Nanobody swaps against the MCF2L2 PH domain

The surface covered by this nanobody lay mostly on the strands of the PH domain of human MCF2L2, a probable guanine nucleotide exchange factor, and extended onto a loop and neighbouring helices. All structures and outcomes below were computed rather than measured, with each effect on binding assessed from the interface of a modelled complex.

Target sequence: DIGKLGKLLLHGPFSVWTIHKDRYKMKDLIRFKPSQRQIYLFERGIVFCKIRMEPGDQGLSPHYSFKKTMKLMTLSIRQLGRGSHRKFEIASRNGLEKYILQAASKEIRDCWFSEISKLLM

Starting nanobody sequence: EVQLVESGGGLVQPGGSLRLSCAASGFDFGFYSFSWVRQAPGKGLEWVADIVPIFNFTYYVDSVKGRFTISRDNAKKSLYLQMNSLRAEDTAVYYCARNQVFRRGRLYFDHRGQGTLVTVSS

Co-folded model of the target and the binder:
């Protein structure tokens, strides 16, 4: 229920890698090819969407698929090393869900990291 | 090639109405947020309104709330601004702008058109 997430603050495109925690199996590996997502930051949550252009009566129309919703109070955020200036990590509190998000630029990454960090304080 | 072309400006008396249009081409229109921004003579750019693709959320600067309506038609790849109850202070060149990333109420766009002049004068 998006209405319970508060006001929309930011949205934009990201490349997203899903990190799975298995001991020593291939599932510990970051996916080789990221997923493309539109991410919406609300006051209390983050929504991951995929947009597809589909045929309609007057040409292509956008279709939105909701892929994941995370409540902000249940997650943490972390910057990555210097070679990852467009990326940051979000993770569930229990550590079972981790995503690496890559913004279009460092400036956008900094903007999102700053906004999310403020909301988590 | 990304193109945004505004139209619909003109001379109108205070209290009148105008409808601005923005025709977009060269990109997947439905993926983007758009803004109308304006520049009054001798002043900087001022954000006027945003429209977001998911749920068509709309946001307005306080000075135009209740008077201006932003809308989009994804099939026609067009953005609109209906301006009612126009005032002298609305005189400006109006630009439609494509946002690479939406940040509510901020001038954060990667492309805009050449603009259309709106003059509100008796």
């Amino acid at each position: 229920d998006i209405g319970k997430l508060g006001k929309l603050l930011l949205h934009g495109p990201f490349s997203v890698w899903t990190i799975h925690k298995d001991r020593y199996k291939m599932k510990d590996l970051i996916r080789f090819k990221p997923s493309q997502r539109q991410i919406y930051l609300f006051e209390r949550g983050i929504v991951f969407c995929k947009i597809r252009m589909e045929p309609g009566d007057q040409g292509l129309s956008p279709h939105y698929s909701f892929k994941k919703t995370m409540k902000l109070m249940t997650l943490s955020i972390r910057q990555l090393g210097r070679g990852s200036h467009r990326k940051f990590e979000i993770a569930s509190r229990n550590g079972l869900e981790k995503y690496i998000l890559q913004a279009a630029s460092k400036e956008i990454r900094d903007c999102w990291f700053s906004e999310i960090s403020k909301l988590l304080m | 090639e990304v193109q945004l072309v505004e139209s619909g400006g003109g001379l109108v008396q205070p209290g009148g109405s105008l409808r601005l249009s923005c025709a977009a081409s060269g990109f997947d229109f439905g993926f983007y947020s758009f803004s109308w921004v304006r520049q009054a003579p001798g002043k900087g750019l001022e954000w006027v309104a945003d429209i977001v693709p998911i749920f068509n959320f709309t946001y307005y600067v306080d000075s135009v709330k209740g008077r201006f309506t932003i809308s989009r038609d994804n099939a026609k790849k067009s953005l609109y601004l209906q301006m009612n109850s126009l005032r002298a202070e609305d005189t400006a060149v109006y630009y439609c702008a494509r946002n690479q990333v939406f940040r509510r109420g901020r001038l954060y766009f990667d492309h805009r058109g050449q603009g259309t002049l709106v003059t509100v004068s008796s």

Residues are numbered sequentially along each chain, not by an antibody scheme. Each step made one or two swaps in the template, meaning the best nanobody design up to that point.

Step 1 installed F55V in CDR2 and gave what was predicted to be an inferior binder. F55 had rested against the target's I2 and F66, and with valine there the nanobody could not be placed reliably on the target. A short, branched side chain probably could not span those hydrophobic residues as the ring had. The starting design remained the template.

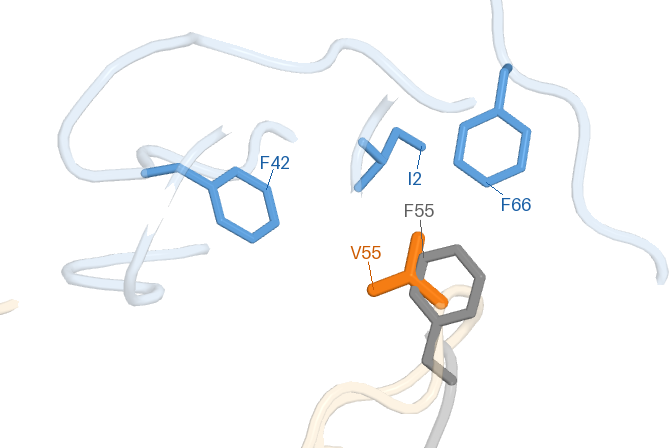
F55V beside target residues I2, F42 and F66, with the old side chain in gray, the new one in orange and the target's residues in blue. In every panel, a dashed line is a polar contact in that particular model; the description keeps to bonds found in a majority of the models.

Step 2 paired G30A in CDR1 with R106K in CDR3, which strengthened the predicted association relative to the template. G30 had made a backbone hydrogen bond to the target's Y64, whereas A30 lay against the target's P62. The binder's I54 also picked up the target's I51. Neither arginine nor lysine at 106 held a consistent contact. The added methyl group at 30 was a plausible source of the gain, but the swaps were never separated, so neither could be credited. Both were carried forward.

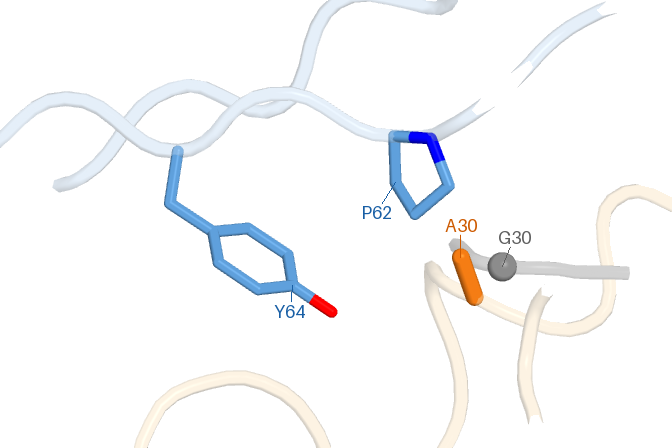
G30A with target residues P62 and Y64.

In step 3, the CDR1 variant F31L was predicted to bind worse than the template. F31 had covered the target's I51 and M53, while leucine reached only I51. The binder's I54 also came away from the target's C49 and I51, although its F102 gained the target's L9. Leucine preserved the hydrophobic character, so the breadth of the ring seemed to be what was missing. F31 was kept.

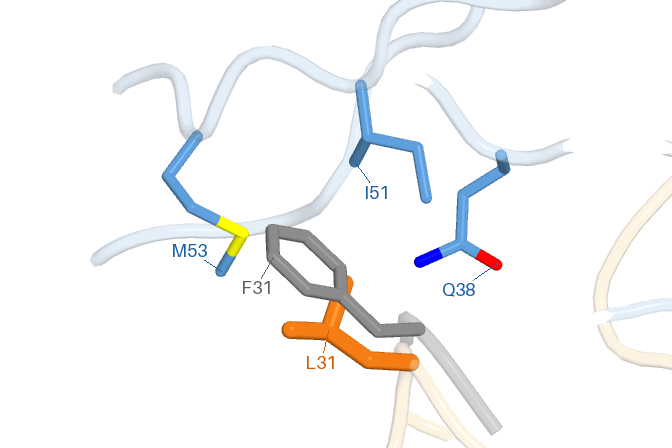
F31L with target residues Q38, I51 and M53.

Step 4 checked Y59M, in CDR2, in silico, and it looked like a major downgrade. Y59 had only grazed the target's L8, yet the methionine variant yielded no trustworthy binding arrangement. So slight a contact did not explain so large a loss. The tyrosine may have supported the shape of the nanobody itself. The template was unchanged.

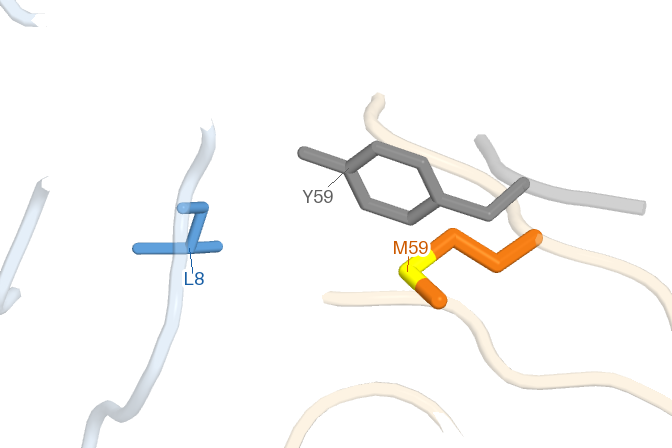
Y59M next to the target's L8.

For step 5, the model suggested that F57Y in CDR2 left affinity lower than before. F57 had sat against the target's L8 and F42, and tyrosine retained only F42. The binder's P53 gained a backbone hydrogen bond to the target's Y64, while its I54 lost the target's I51. A hydroxyl is costly to bury without a partner and probably suited this nonpolar patch poorly. The swap was dropped.

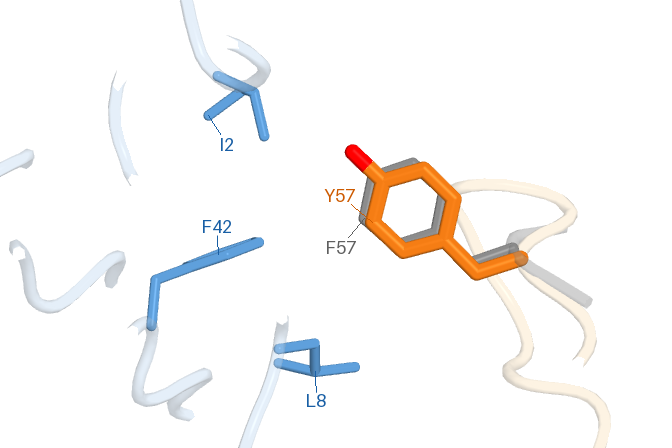
F57Y with target residues I2, L8 and F42.

Step 6 combined F31K in CDR1 with V52S in CDR2, and the variant's predicted grip was far looser than before. F31 had lain on the target's I51 and M53, and V52 on its L8. The variant had no dependable modelled position. Each swap put a charged or polar group where a hydrophobic one had met hydrophobic partners, so either or both could have been responsible. Neither was kept.

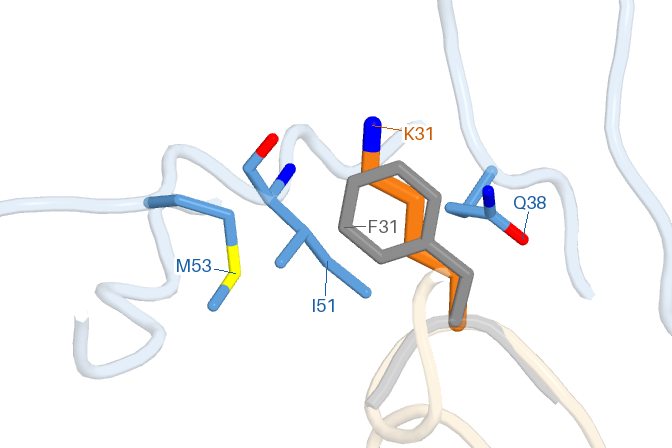
F31K, with the variant laid onto the earlier design's pose, beside target residues Q38, I51 and M53.

With S33R in CDR1 and I54V in CDR2 installed at step 7, the nanobody was expected to prove a far inferior binder. S33 had been hydrogen-bonded to the target's H11, and I54 had nestled among its Y40, C49, I51 and Y64. No convincing complex emerged for the variant. Arginine may have crowded a small space, and valine may have underfilled a hydrophobic one, but the effects could not be separated. The template stood.

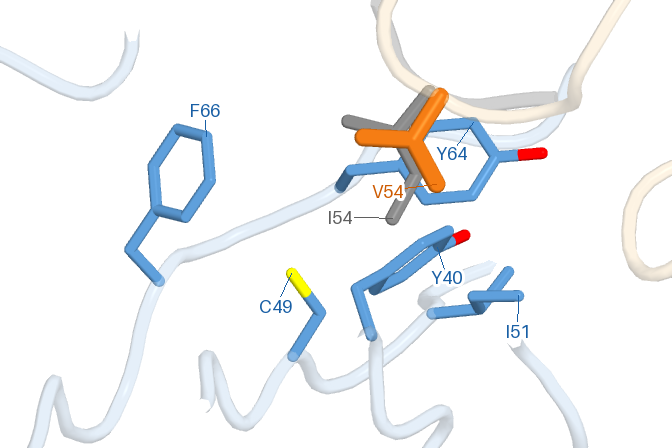
I54V among target residues Y40, C49, I51, Y64 and F66.

Step 8 brought P53I in CDR2 and R103Y in CDR3, which together greatly weakened the computed association. P53 had leaned on the target's H11, while R103 had lain along its L10 and formed a salt bridge with its E115. The variant's placement was too uncertain to read new contacts. Tyrosine could not supply the positive charge, and removing proline may have loosened CDR2, though the share of each was unknown. Both swaps were discarded.

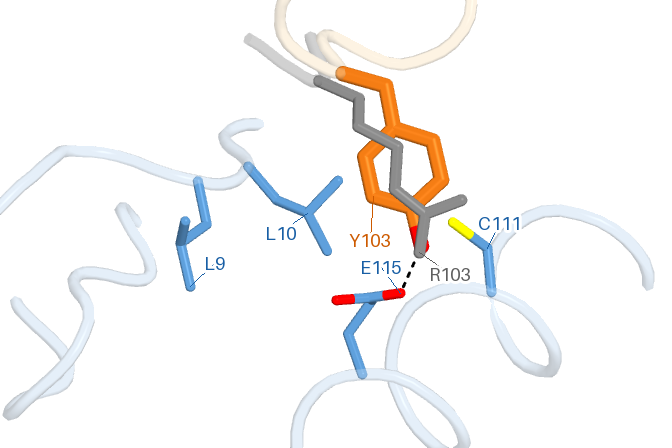
R103Y with target residues L9, L10, C111 and E115.

In step 9, the CDR3 variant V101F was predicted to bind far better than the template. Valine had reached only the target's I108. Phenylalanine kept that contact and added the target's L10, C111 and W112, bridging strand and helix. Elsewhere, the binder's V52, F55 and F102 gained the target's H11, C49 and L9, respectively. The ring appeared to fill a hydrophobic recess that valine had left largely empty. This variant became the template.

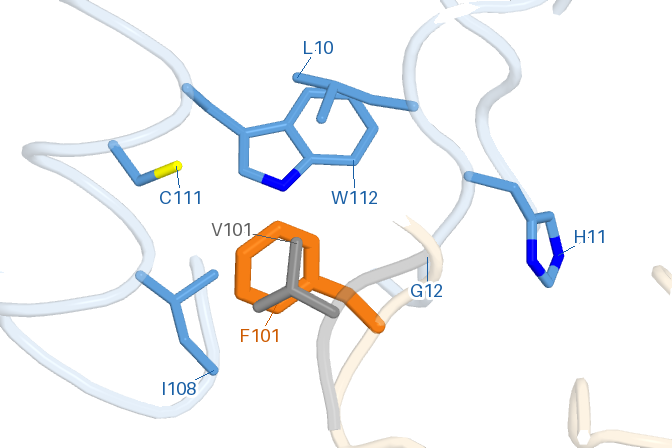
V101F with target residues L10, H11, G12, I108, C111 and W112.

Step 10 checked Y59M in silico on the new template, where it looked like a severe downgrade. This time the contacts could be read, and methionine merely brushed the target's L8, as tyrosine had. The changes lay elsewhere in CDR2. P53 lost a backbone hydrogen bond to the target's Y40 and met its I51, while I54 exchanged the target's Q38 and I51 for F66. These shifts fitted an indirect role for Y59 in positioning the loop, without proving it. Y59 stayed.

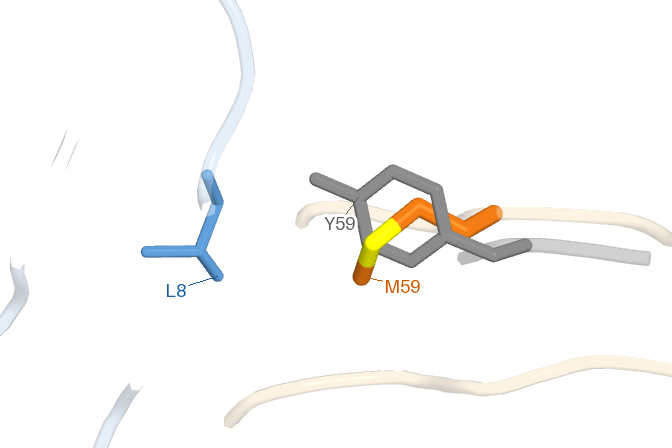
Y59M beside the target's L8.

Step 11 returned to F55V, and the model suggested that it left affinity far lower than before. In this template F55 touched the target's I2, Y40, C49 and F66, and valine held only I2. The binder's neighbouring I54 picked up F66, evidently without making up the difference. As in step 1, the site seemed to need the reach of a large side chain. The swap was not adopted.

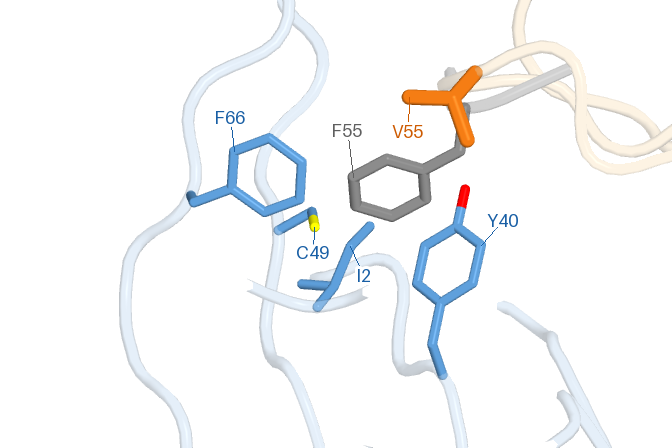
F55V with target residues I2, Y40, C49 and F66.

Step 12 made F102W in CDR3, and the variant's modelled grip was tighter than before. Both rings lay across the target's L8, L9, L10 and H11, and both residues made a backbone-to-backbone hydrogen bond with H11. The partners were the same, so they did not account for the gain. The larger indole may simply have covered that stretch more fully. W102 joined the template.

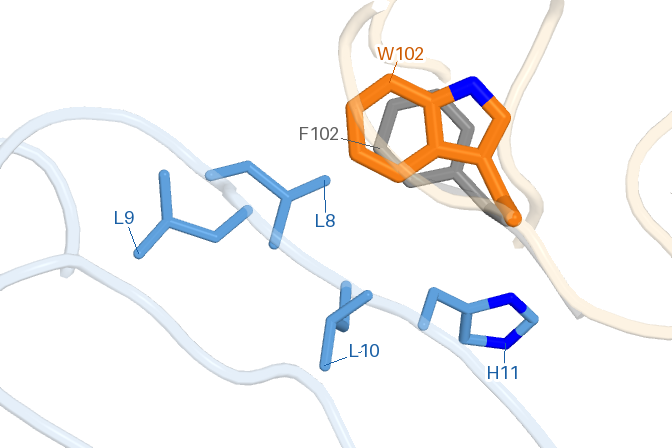
F102W along target residues L8, L9, L10 and H11.

With S33L installed in CDR1 at step 13, the nanobody was expected to prove a roughly equivalent binder. By then S33 only skimmed the target's H11, and leucine found no lasting partner. The binder's F31 gained the target's M53, and its Q100 gained the target's P13, with no clear net benefit. Position 33 seemed to contribute little directly in this template, which kept its serine.

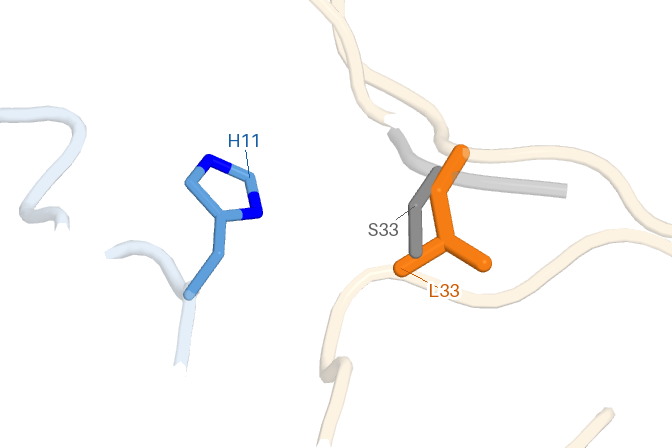
S33L next to the target's H11.

In step 14, R104D in CDR3 weakened the predicted association relative to the template. R104 had lain against the target's K7 and L9, hydrogen-bonded to the backbone of L8, and paired its own backbone with that of L9. Aspartate kept only a glancing contact with L9, and the binder's F57 lost the target's I2. The short acidic side chain probably lacked the reach and hydrogen-bond donors needed here, even with a target lysine nearby. R104 was retained.

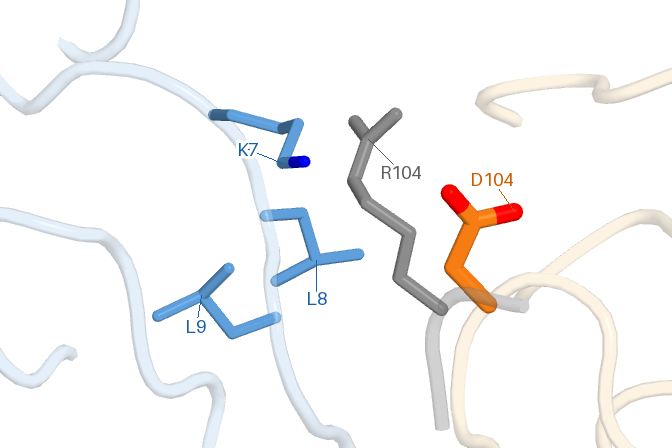
R104D with target residues K7, L8 and L9.

In step 15, the variant carrying S33D in CDR1 and I54M in CDR2 was predicted to bind far worse than the template. D33 formed a hydrogen bond with the target's H11, which serine had hardly reached. I54 had fitted among the target's Q38, Y40, C49, I51 and Y64, but methionine kept only C49 and Y64. The binder's F55 and F101 also lost the target's F66 and W112, respectively. Poorer packing by the unbranched methionine was a likely cause, though a cost from the new charge could not be excluded. Neither swap was carried forward.

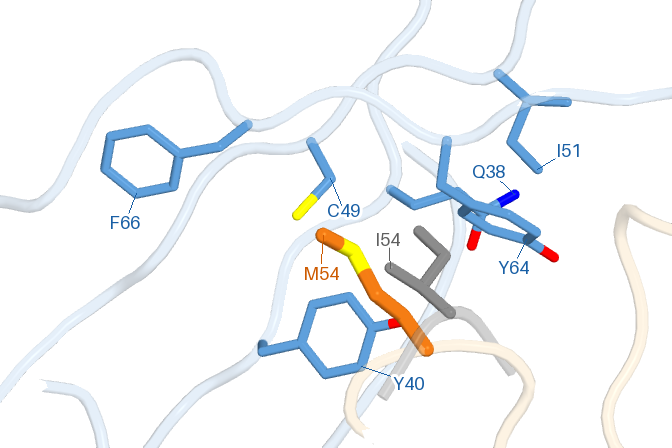
I54M among target residues Q38, Y40, C49, I51, Y64 and F66.

Step 16 checked F57L, in CDR2, in silico, and it looked like a large downgrade. F57 had spanned the target's I2, L8 and F42, while leucine touched L8 alone. The rest of the loop shifted too. The binder's V52 lost the target's H11, I54 traded the target's Q38 for F66, and F55 traded the target's C49 for F42. Together with F57Y, this suggested a site that suited a flat ring with no polar tip. The template kept F57.

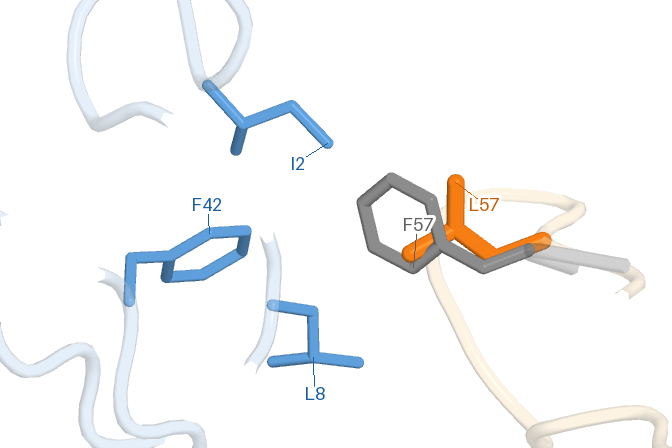
F57L with target residues I2, L8 and F42.

The best design overall was the one from step 12, carrying G30A, V101F, F102W and R106K. It was predicted to bind far better than the starting nanobody, and its interface was modelled with confidence.

Final nanobody sequence: EVQLVESGGGLVQPGGSLRLSCAASGFDFAFYSFSWVRQAPGKGLEWVADIVPIFNFTYYVDSVKGRFTISRDNAKKSLYLQMNSLRAEDTAVYYCARNQFWRRGKLYFDHRGQGTLVTVSS

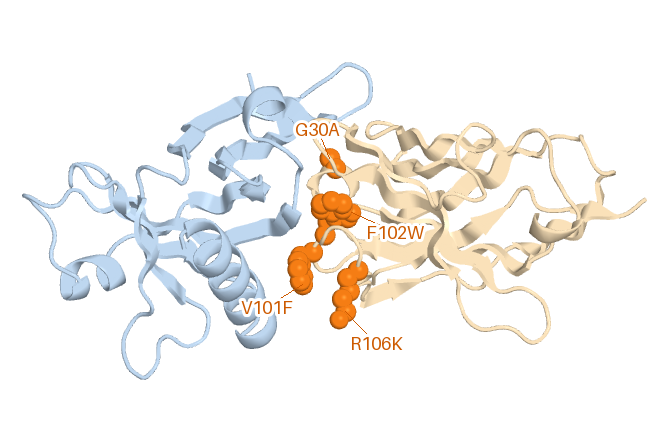
The whole final complex, with the target in pale blue, the binder in pale orange and the side chains that differ from the start as orange spheres.

The predictions favored a binder that covered this target with hydrophobic side chains from both CDR3 and CDR2. In CDR3, they preferred large aromatics, with F101 between the target's L10 and its helix residues I108, C111 and W112, and W102 along its L8 to H11. Beside these, R104 bonded to the target's backbone and R103 paired with the target's E115, although R103 was never changed alone. In CDR2, they favored phenylalanine at 55 and 57, facing the target's I2, L8, Y40, F42, C49 and F66. The binder's V52, P53 and I54 completed that patch, with support for keeping them coming only from paired swaps. In CDR1, they favored phenylalanine at 31 against the target's I51.

The predictions disfavored trading the binder's rings at 31, 55 or 57 for smaller aliphatic side chains, adding a hydroxyl at 57, or placing aspartate at 104. They also strongly disfavored methionine in place of Y59, despite how little of the target that residue touched. Leucine was tolerated at 33, while charged residues there appeared only in pairs that fared badly. The clearest predicted gains came from enlarging hydrophobic CDR3 side chains that already faced the target, while leaving CDR2 intact.